Target, urease subunit gamma: MQLTPREVEKLMIYTLSDVAFKRKARGLKLNYPEAVSIITETAMEGARDGKSVEDVMKEASKVLTKDDVMDGVADLIPNVQVEAIFTDGSRLVTVHDPIK

Starting binder, a nanobody (VHH): EVQLVESGGGVVQPGRSLRLSCAASGFPLIFYLNHWVRQAPGKGLEWIGNILAEFVKSYNPSLKSLVTISRDDSTNTLYLQMNSLRAEDTAIYYCAREGLLGGSALGFDYWGKGTLVTVSS

Modelled complex:
Amino acid sequence: MQLTPREVEKLMIYTLSDVAFKRKARGLKLNYPEAVSIITETAMEGARDGKSVEDVMKEASKVLTKDDVMDGVADLIPNVQVEAIFTDGSRLVTVHDPIK
Amino acid sequence: EVQLVESGGGVVQPGRSLRLSCAASGFPLIFYLNHWVRQAPGKGLEWIGNILAEFVKSYNPSLKSLVTISRDDSTNTLYLQMNSLRAEDTAIYYCAREGLLGGSALGFDYWGKGTLVTVSS
């Protein structure tokens, strides 16, 4: 299998997000990388769905609450910056304070 | 054996730029969340930022405009670009690795020994 580095990174993030969603569904609190991966995947999928940057930022800031993550994790993620592919090109999405 | 080795520190004048390197061995950086942290003399650790992928990064908001984190997968090296250096940026700079599937809230499992940056006239 010959993937570009970017394709490898995307598959890793989707895989990590899938693990994180399974853990969340089992009632487990998420750690730092699991939370970041879900926020990132939400942004990437919103961009692919044809949503605006504004809508993607809103949705990614709502996908997790403090109750979904281990104590302290929300404070450890002041932002997540994702370069996502929208219908009109790549754009940097900055999700500020994504876990409330 | 997992190792992280920082380099590129030294004495620089205020206002200048500096790029630090973190050479990783024993694991590919691309499969981990990698962080930069620093410790000024007599102070606690300050988180600078991290990189999960070249398109996914997070930064300390107070440092966001001054620093850029990047990675070169062909050399398995993590970089910290610092611009407009100030005296308060004098610190030992460390890179740290975090496993993606661990059970703790934040779990740095390996650290480098650090590289000293001194910003003075």

The site spans target helices, loops and a strand. The nanobody's CDR2 pairs with the strand at target Gln81 and Glu83 and reaches the helix carrying target Glu9, while CDR3 lies against target Asn31, Tyr32, Pro33 and Leu76. Numbering is sequential along each chain, not by an antibody scheme, and residues belong to the binder unless marked as the target's.

All structures and binding changes here are computed predictions, not measurements. Each design is compared with the parent sequence, the best one so far.

## Design 1: S104D

Q: Ser104 in CDR3 grazes target Asn31 and Met70. What does S104D do?

A: Computed binding goes down sharply, and the parent sequence stays. No reliable pose emerges, so contacts cannot explain why aspartate is so costly at this lightly engaged position.

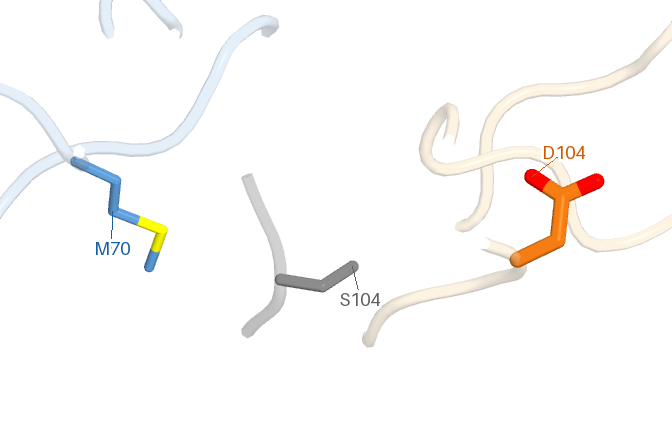
S104D overlaid on the parent pose near target Met70, with the old side chain gray, the new one orange and target residues blue. In every panel, a dashed line is a polar contact in that particular model; some don't hold up in repeat predictions, and the text doesn't count them.

## Design 2: L100F

Q: Leu100 in CDR3 rests against target Met12 and Leu16. How does L100F fare?

A: Computed binding goes down, so leucine stays. Phe100 keeps target Leu16 but trades target Met12 for Pro33, while Phe31 picks up that methionine. The rigid ring may fit this surface less well.

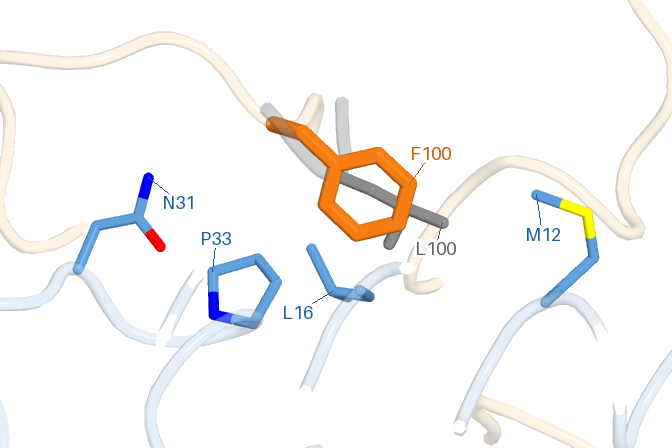
L100F with target Met12, Leu16, Asn31 and Pro33.

## Design 3: V56E

Q: Val56 in CDR2 sits against target Thr40. What follows from V56E?

A: Computed binding goes down steeply, and valine is retained. The binder cannot be placed with confidence. A likely cause is the cost of burying a charge in largely nonpolar surroundings.

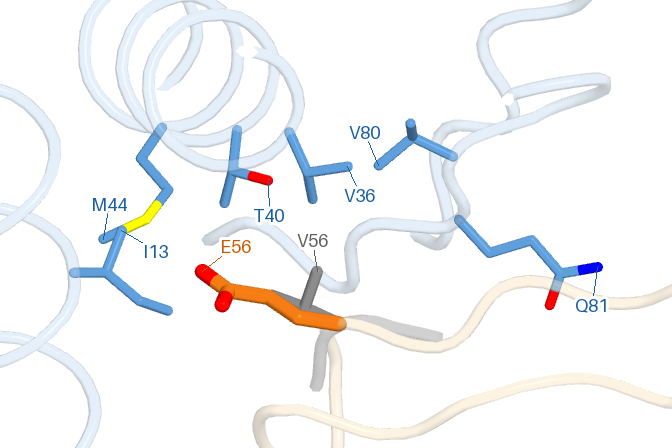
V56E overlaid on the parent pose, with target Ile13, Val36, Thr40, Met44, Val80 and Gln81.

## Design 4: F31N+Y59N+S104E

Q: Phe31 in CDR1 touches target Val8. Tyr59 in CDR2 lies against target Gln81, its backbone hydrogen bonding to target Asn79. Ser104 skims target Asn31 and Met70. What happens with F31N+Y59N+S104E?

A: Computed binding goes far down, and the set is dropped. Asn59 adds hydrogen bonds to target Asn79 and Gln81, but binder Asn31 and Glu104 make only faint contact, and Phe55, Glu98 and Leu100 each lose some packing. Those losses may outweigh the new bonds.

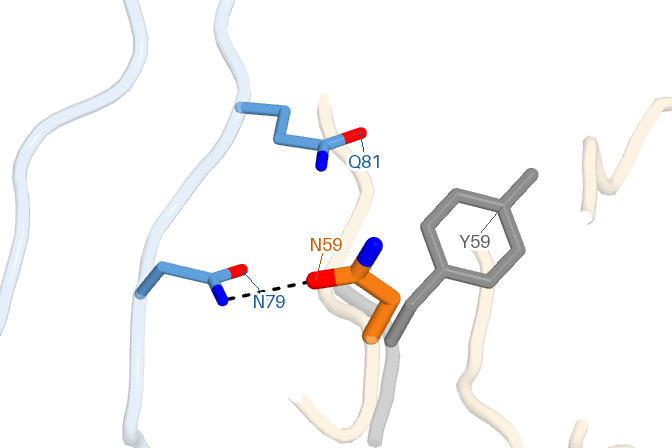
Y59N with target Asn79 and Gln81.

## Design 5: F31Y+H35M+A105F

Q: In CDR1, Phe31 meets target Val8 and His35 brushes target Tyr32. Ala105 in CDR3 bonds backbone to backbone with that tyrosine and touches target Met70. What does F31Y+H35M+A105F do?

A: Computed binding goes down, and none is kept. Tyr31 adds target Met12, Met35 has no steady contact, and Phe105 lies against target Gly72, Val73 and Leu76 without the backbone bond. Leu106 also leaves target Tyr32, so a looser hold there may be responsible.

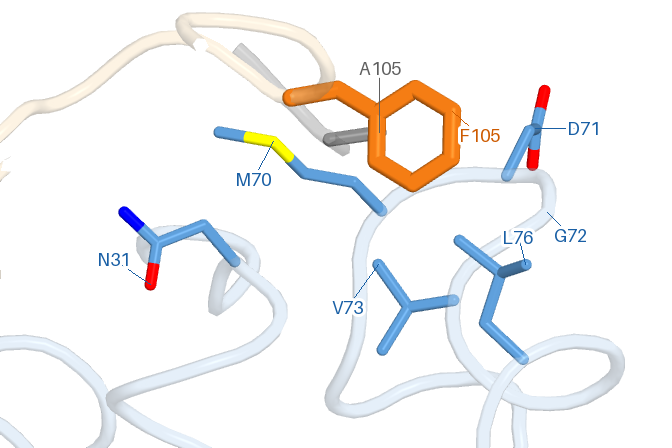
A105F with target Asn31, Met70, Asp71, Gly72, Val73 and Leu76.

## Design 6: Y59N

Q: Tyr59 leans on target Gln81 and bonds through its backbone to target Asn79. What does Y59N do alone?

A: Computed binding goes up, and Y59N enters the parent sequence. Asn59 keeps the backbone bond and adds hydrogen bonds to both residues, while Ser58 gains one to target Asn79. A small amide seems to suit these amide partners. The loss in design 4 therefore involves F31N, S104E or both.

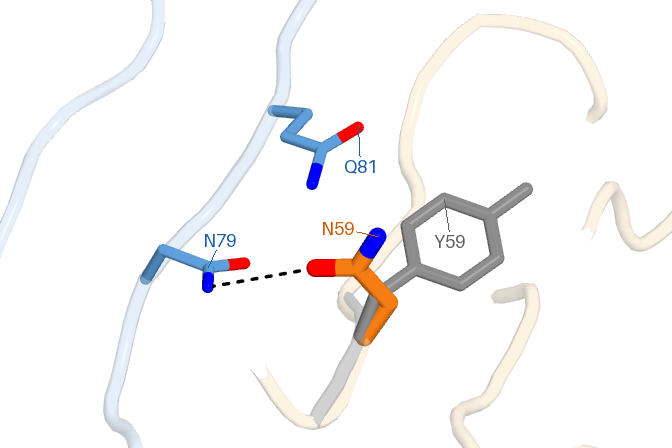
Y59N beside target Asn79 and Gln81.

## Design 7: I30L+G99P+L106D

Q: Ile30 in CDR1 contacts target Pro5, Val8 and Glu9. In CDR3, Gly99 grazes target Pro33, and Leu106 rests on target Tyr32 and Leu76. How does I30L+G99P+L106D compare?

A: Computed binding is about the same, and the parent sequence stands. Leu30 keeps only target Glu9, Pro99 remains marginal, and Asp106 has no lasting contact. The lost packing may matter little here, or the replacements may offset one another.

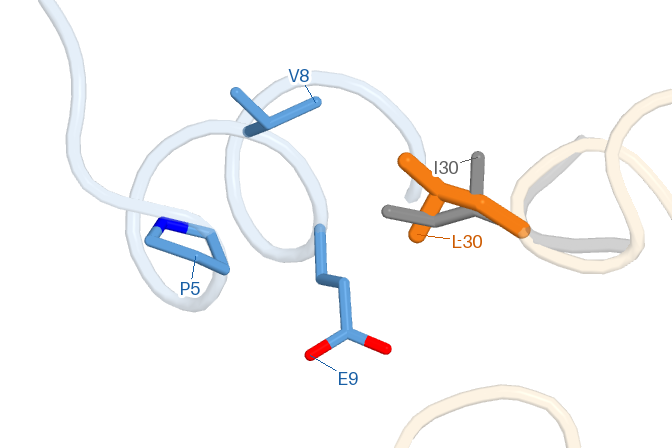
I30L with target Pro5, Val8 and Glu9.

## Design 8: E54S

Q: The backbone of Glu54 in CDR2 hydrogen bonds to target Glu9. What comes of E54S?

A: Computed binding goes up, and E54S is carried forward. Ser54 retains that bond and adds another to target Glu9 through its hydroxyl. Exchanging a like charge for a hydrogen bond donor probably explains the gain, despite some lost packing at Ile30 and Leu52.

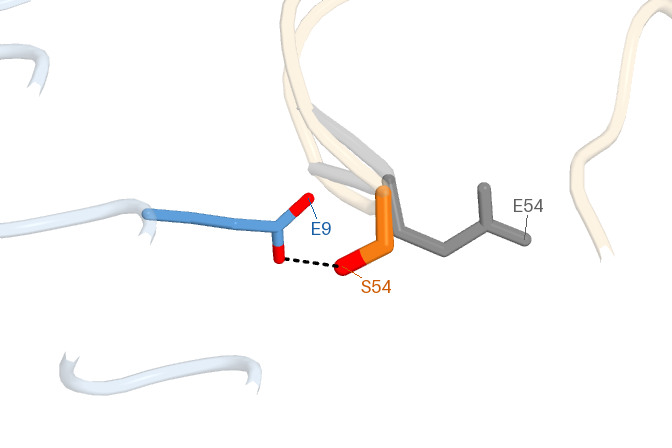
E54S with target Glu9.

## Design 9: L106I

Q: Leu106 lies against target Tyr32 and Leu76. What is the effect of L106I?

A: Computed binding holds roughly level, and leucine stays. Ile106 touches the same residues, suggesting that either shape serves in this parent sequence.

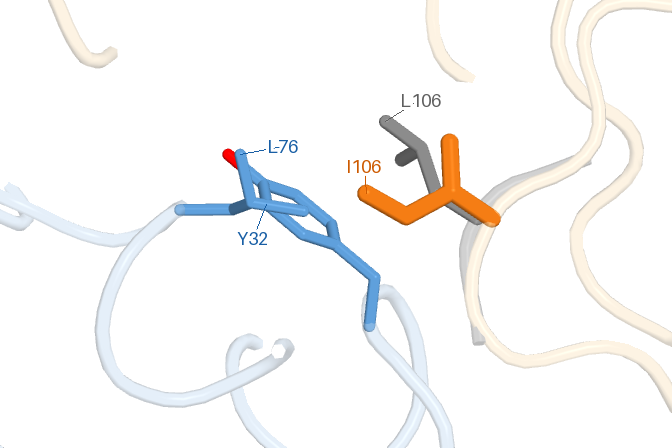
L106I with target Tyr32 and Leu76.

## Design 10: G103D

Q: Gly103 in CDR3 makes glancing contact with target Asn31 and Met70. What does G103D do?

A: Computed binding hardly moves, so the replacement is not adopted. Asp103 only brushes target Met70, and Leu52 regains contact with target Met12. The new charge probably remains exposed to water.

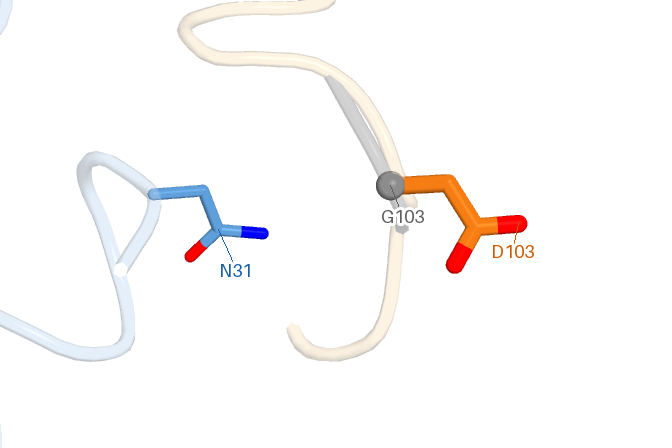
G103D with target Asn31.

## Design 11: L33I+E98Y+G102I

Q: Leu33 in CDR1 covers target Tyr32 and Pro33. In CDR3, Glu98 touches that proline, and the Gly102 backbone bonds to target Asn31. What follows from L33I+E98Y+G102I?

A: Computed binding goes down heavily, and the set is discarded. Ile33 and Tyr98 both contact target Tyr32 and Pro33, but the backbone bonds from positions 102 and 105 vanish, as does some packing by Leu100 and Leu106. CDR3 may be displaced, though no replacement can be singled out.

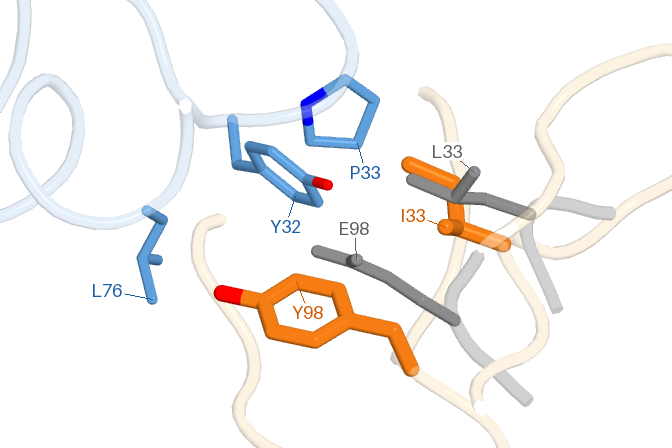
L33I+E98Y with target Tyr32, Pro33 and Leu76.

## Design 12: I30M+N59Y+A105I

Q: Ile30 touches target Glu9, and Asn59 hydrogen bonds to target Asn79 and Gln81. Ala105 meets target Met70 and the backbone of target Tyr32. How does I30M+N59Y+A105I fare?

A: Computed binding goes down by a wide margin, leaving the parent sequence in place. The pose is too uncertain to assign contacts. Reversing the favorable Y59N plausibly contributes, but the other replacements may too.

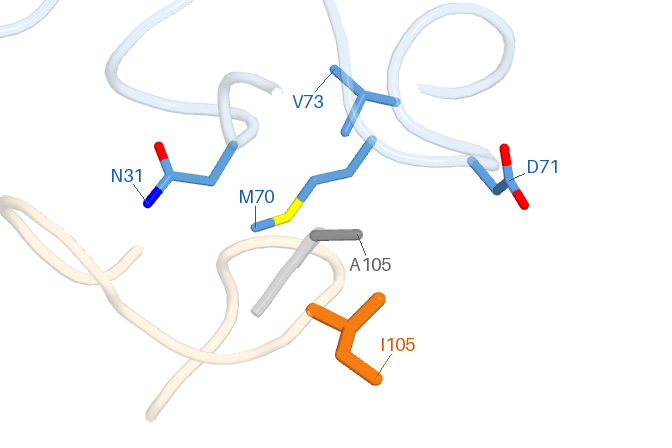
A105I with target Asn31, Met70, Asp71 and Val73.

## Design 13: A53V+E98L+S104E

Q: Ala53 in CDR2 touches target Glu9, Glu98 rests on target Pro33, and Ser104 skims target Asn31 and Met70. What happens with A53V+E98L+S104E?

A: Computed binding goes up, and all three join the parent sequence. Val53 adds target Ile13, Leu98 adds target Tyr32, and the Glu104 backbone bonds to target Asn31. His35 now settles against target Tyr32, and framework Trp47 against target Leu76. Fuller nonpolar packing is a likely reason, though the credit cannot be divided. Evidently a negative charge at position 104 can be tolerated, despite design 1.

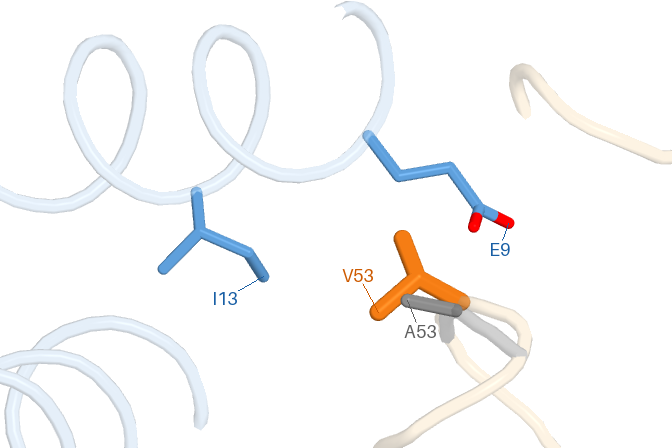
A53V with target Glu9 and Ile13.

## Design 14: H35N

Q: His35 lies against target Tyr32. What does H35N do?

A: Computed binding goes down sharply, so histidine remains. Asn35 has no stable target contact, and both Trp47 and Phe108 lose target Leu76. The histidine ring may support this whole cluster of contacts.

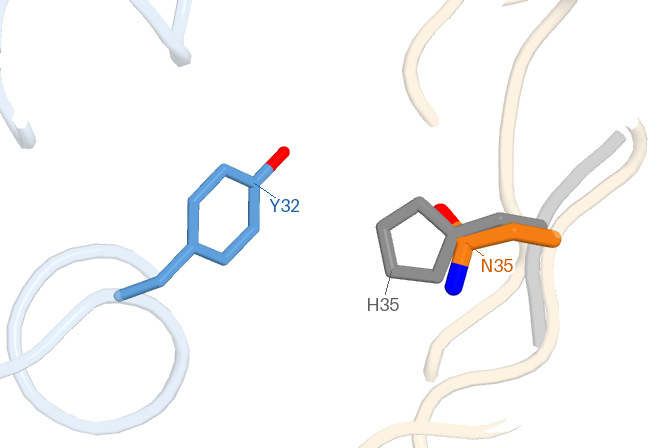
H35N with target Tyr32.

## Design 15: L106I

Q: Leu106 still contacts target Tyr32 and Leu76. How does L106I fare in the current parent sequence?

A: This time computed binding goes down, and leucine is kept. Ile106 holds both contacts, but Leu98 loses target Tyr32, and Trp47 and Phe108 lose target Leu76. The branching tolerated in design 9 seems to disturb neighbors that are now more closely packed.

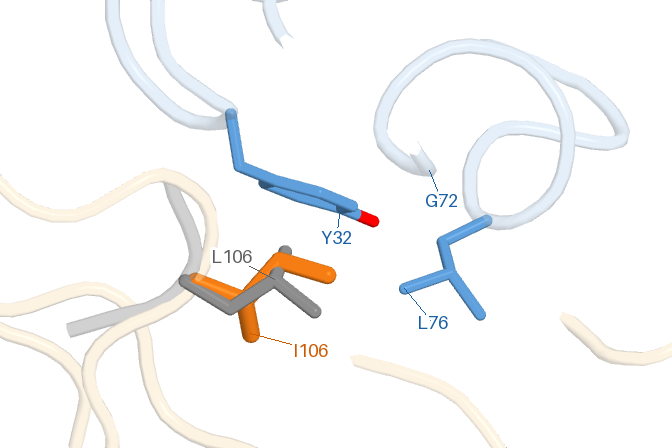
L106I with target Tyr32, Gly72 and Leu76.

## Design 16: I30M+N59Y+E104S

Q: Ile30 meets target Glu9, Asn59 bonds to target Asn79 and Gln81, and the Glu104 backbone bonds to target Asn31. What comes of I30M+N59Y+E104S?

A: Computed binding goes far down, and nothing is carried forward. No dependable pose is found. Design 12 shares I30M+N59Y, which casts suspicion on that pair without separating its members.

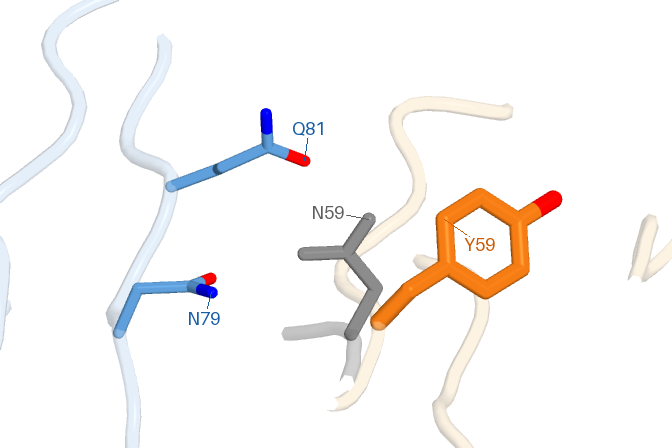
N59Y with target Asn79 and Gln81.

## Design 17: L98Q+G102S+L106G

Q: Leu98 covers target Tyr32 and Pro33, the Gly102 backbone bonds to target Asn31, and Leu106 touches target Tyr32 and Leu76. What is the effect of L98Q+G102S+L106G?

A: Computed binding goes down, and the parent sequence is unchanged. Ser102 keeps its backbone bond, but Gln98 only grazes its partners and Gly106 loses steady contact. His35, Trp47 and Glu104 also give up contacts. Thinner nonpolar packing around target Tyr32 is the probable cause.

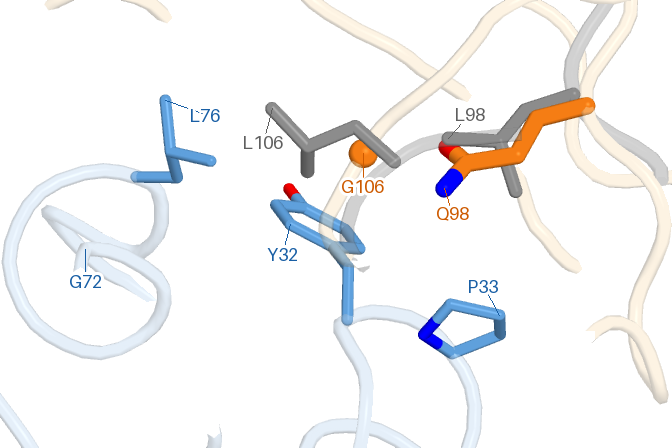
L98Q+L106G with target Tyr32, Pro33, Gly72 and Leu76.

## Design 18: S58N

Q: Ser58 in CDR2 hydrogen bonds to both the backbone and side chain of target Asn79. What does S58N do?

A: Computed binding goes down steeply, and serine stays. The complex has no trustworthy pose. The larger amide may not fit where the short hydroxyl makes its bonds.

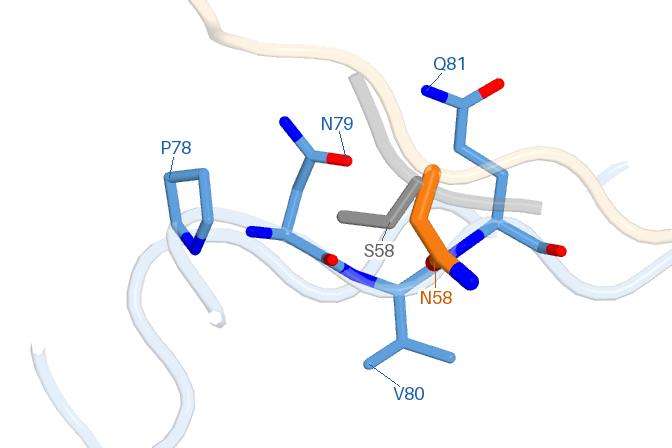
S58N overlaid on the parent pose, with target Pro78, Asn79, Val80 and Gln81.

## What the predictions favor

The best overall is design 13, which carries A53V+E54S+Y59N+E98L+S104E. Its computed binding is far above that of the starting nanobody, and its interface is predicted with confidence.

Final sequence: EVQLVESGGGVVQPGRSLRLSCAASGFPLIFYLNHWVRQAPGKGLEWIGNILVSFVKSNNPSLKSLVTISRDDSTNTLYLQMNSLRAEDTAIYYCARLGLLGGEALGFDYWGKGTLVTVSS

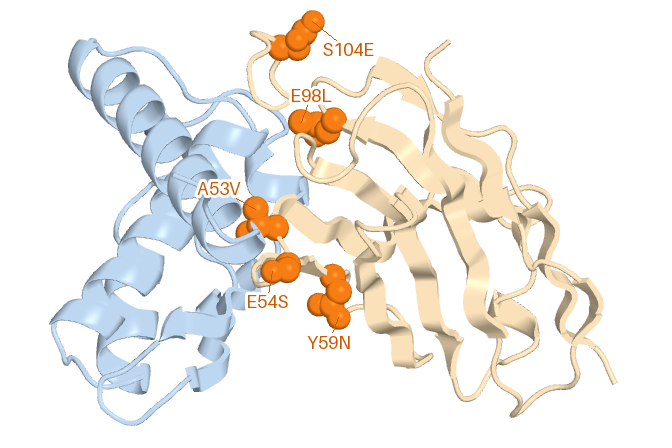
The final complex, with the target pale blue, the binder pale orange and side chains that differ from the start as orange spheres.

Along the target strand, the predictions favor backbone pairing through Phe55 and Lys57, followed by small polar side chains: Ser58 for target Asn79, and Asn59 for target Asn79 and Gln81. Beside target Glu9, they prefer the hydroxyl of Ser54 to another acid. Nonpolar Val53 and Val56 meet target Ile13 and Thr40, respectively.

Around target Tyr32, Pro33 and Leu76, they favor a close cluster of rings and aliphatic side chains: Leu33, His35, Trp47, Leu98, Leu106 and Phe108. Backbone bonds from Gly102, Glu104 and Ala105 hold CDR3 against target Asn31 and Tyr32.

The predictions argue against glutamate at binder position 56, asparagine at 35 or 58, phenylalanine at 100, aspartate at 104 and, once the cluster has formed, isoleucine at 106. Bulky residues at 102 or 105 also look unfavorable, although they appear only alongside other replacements.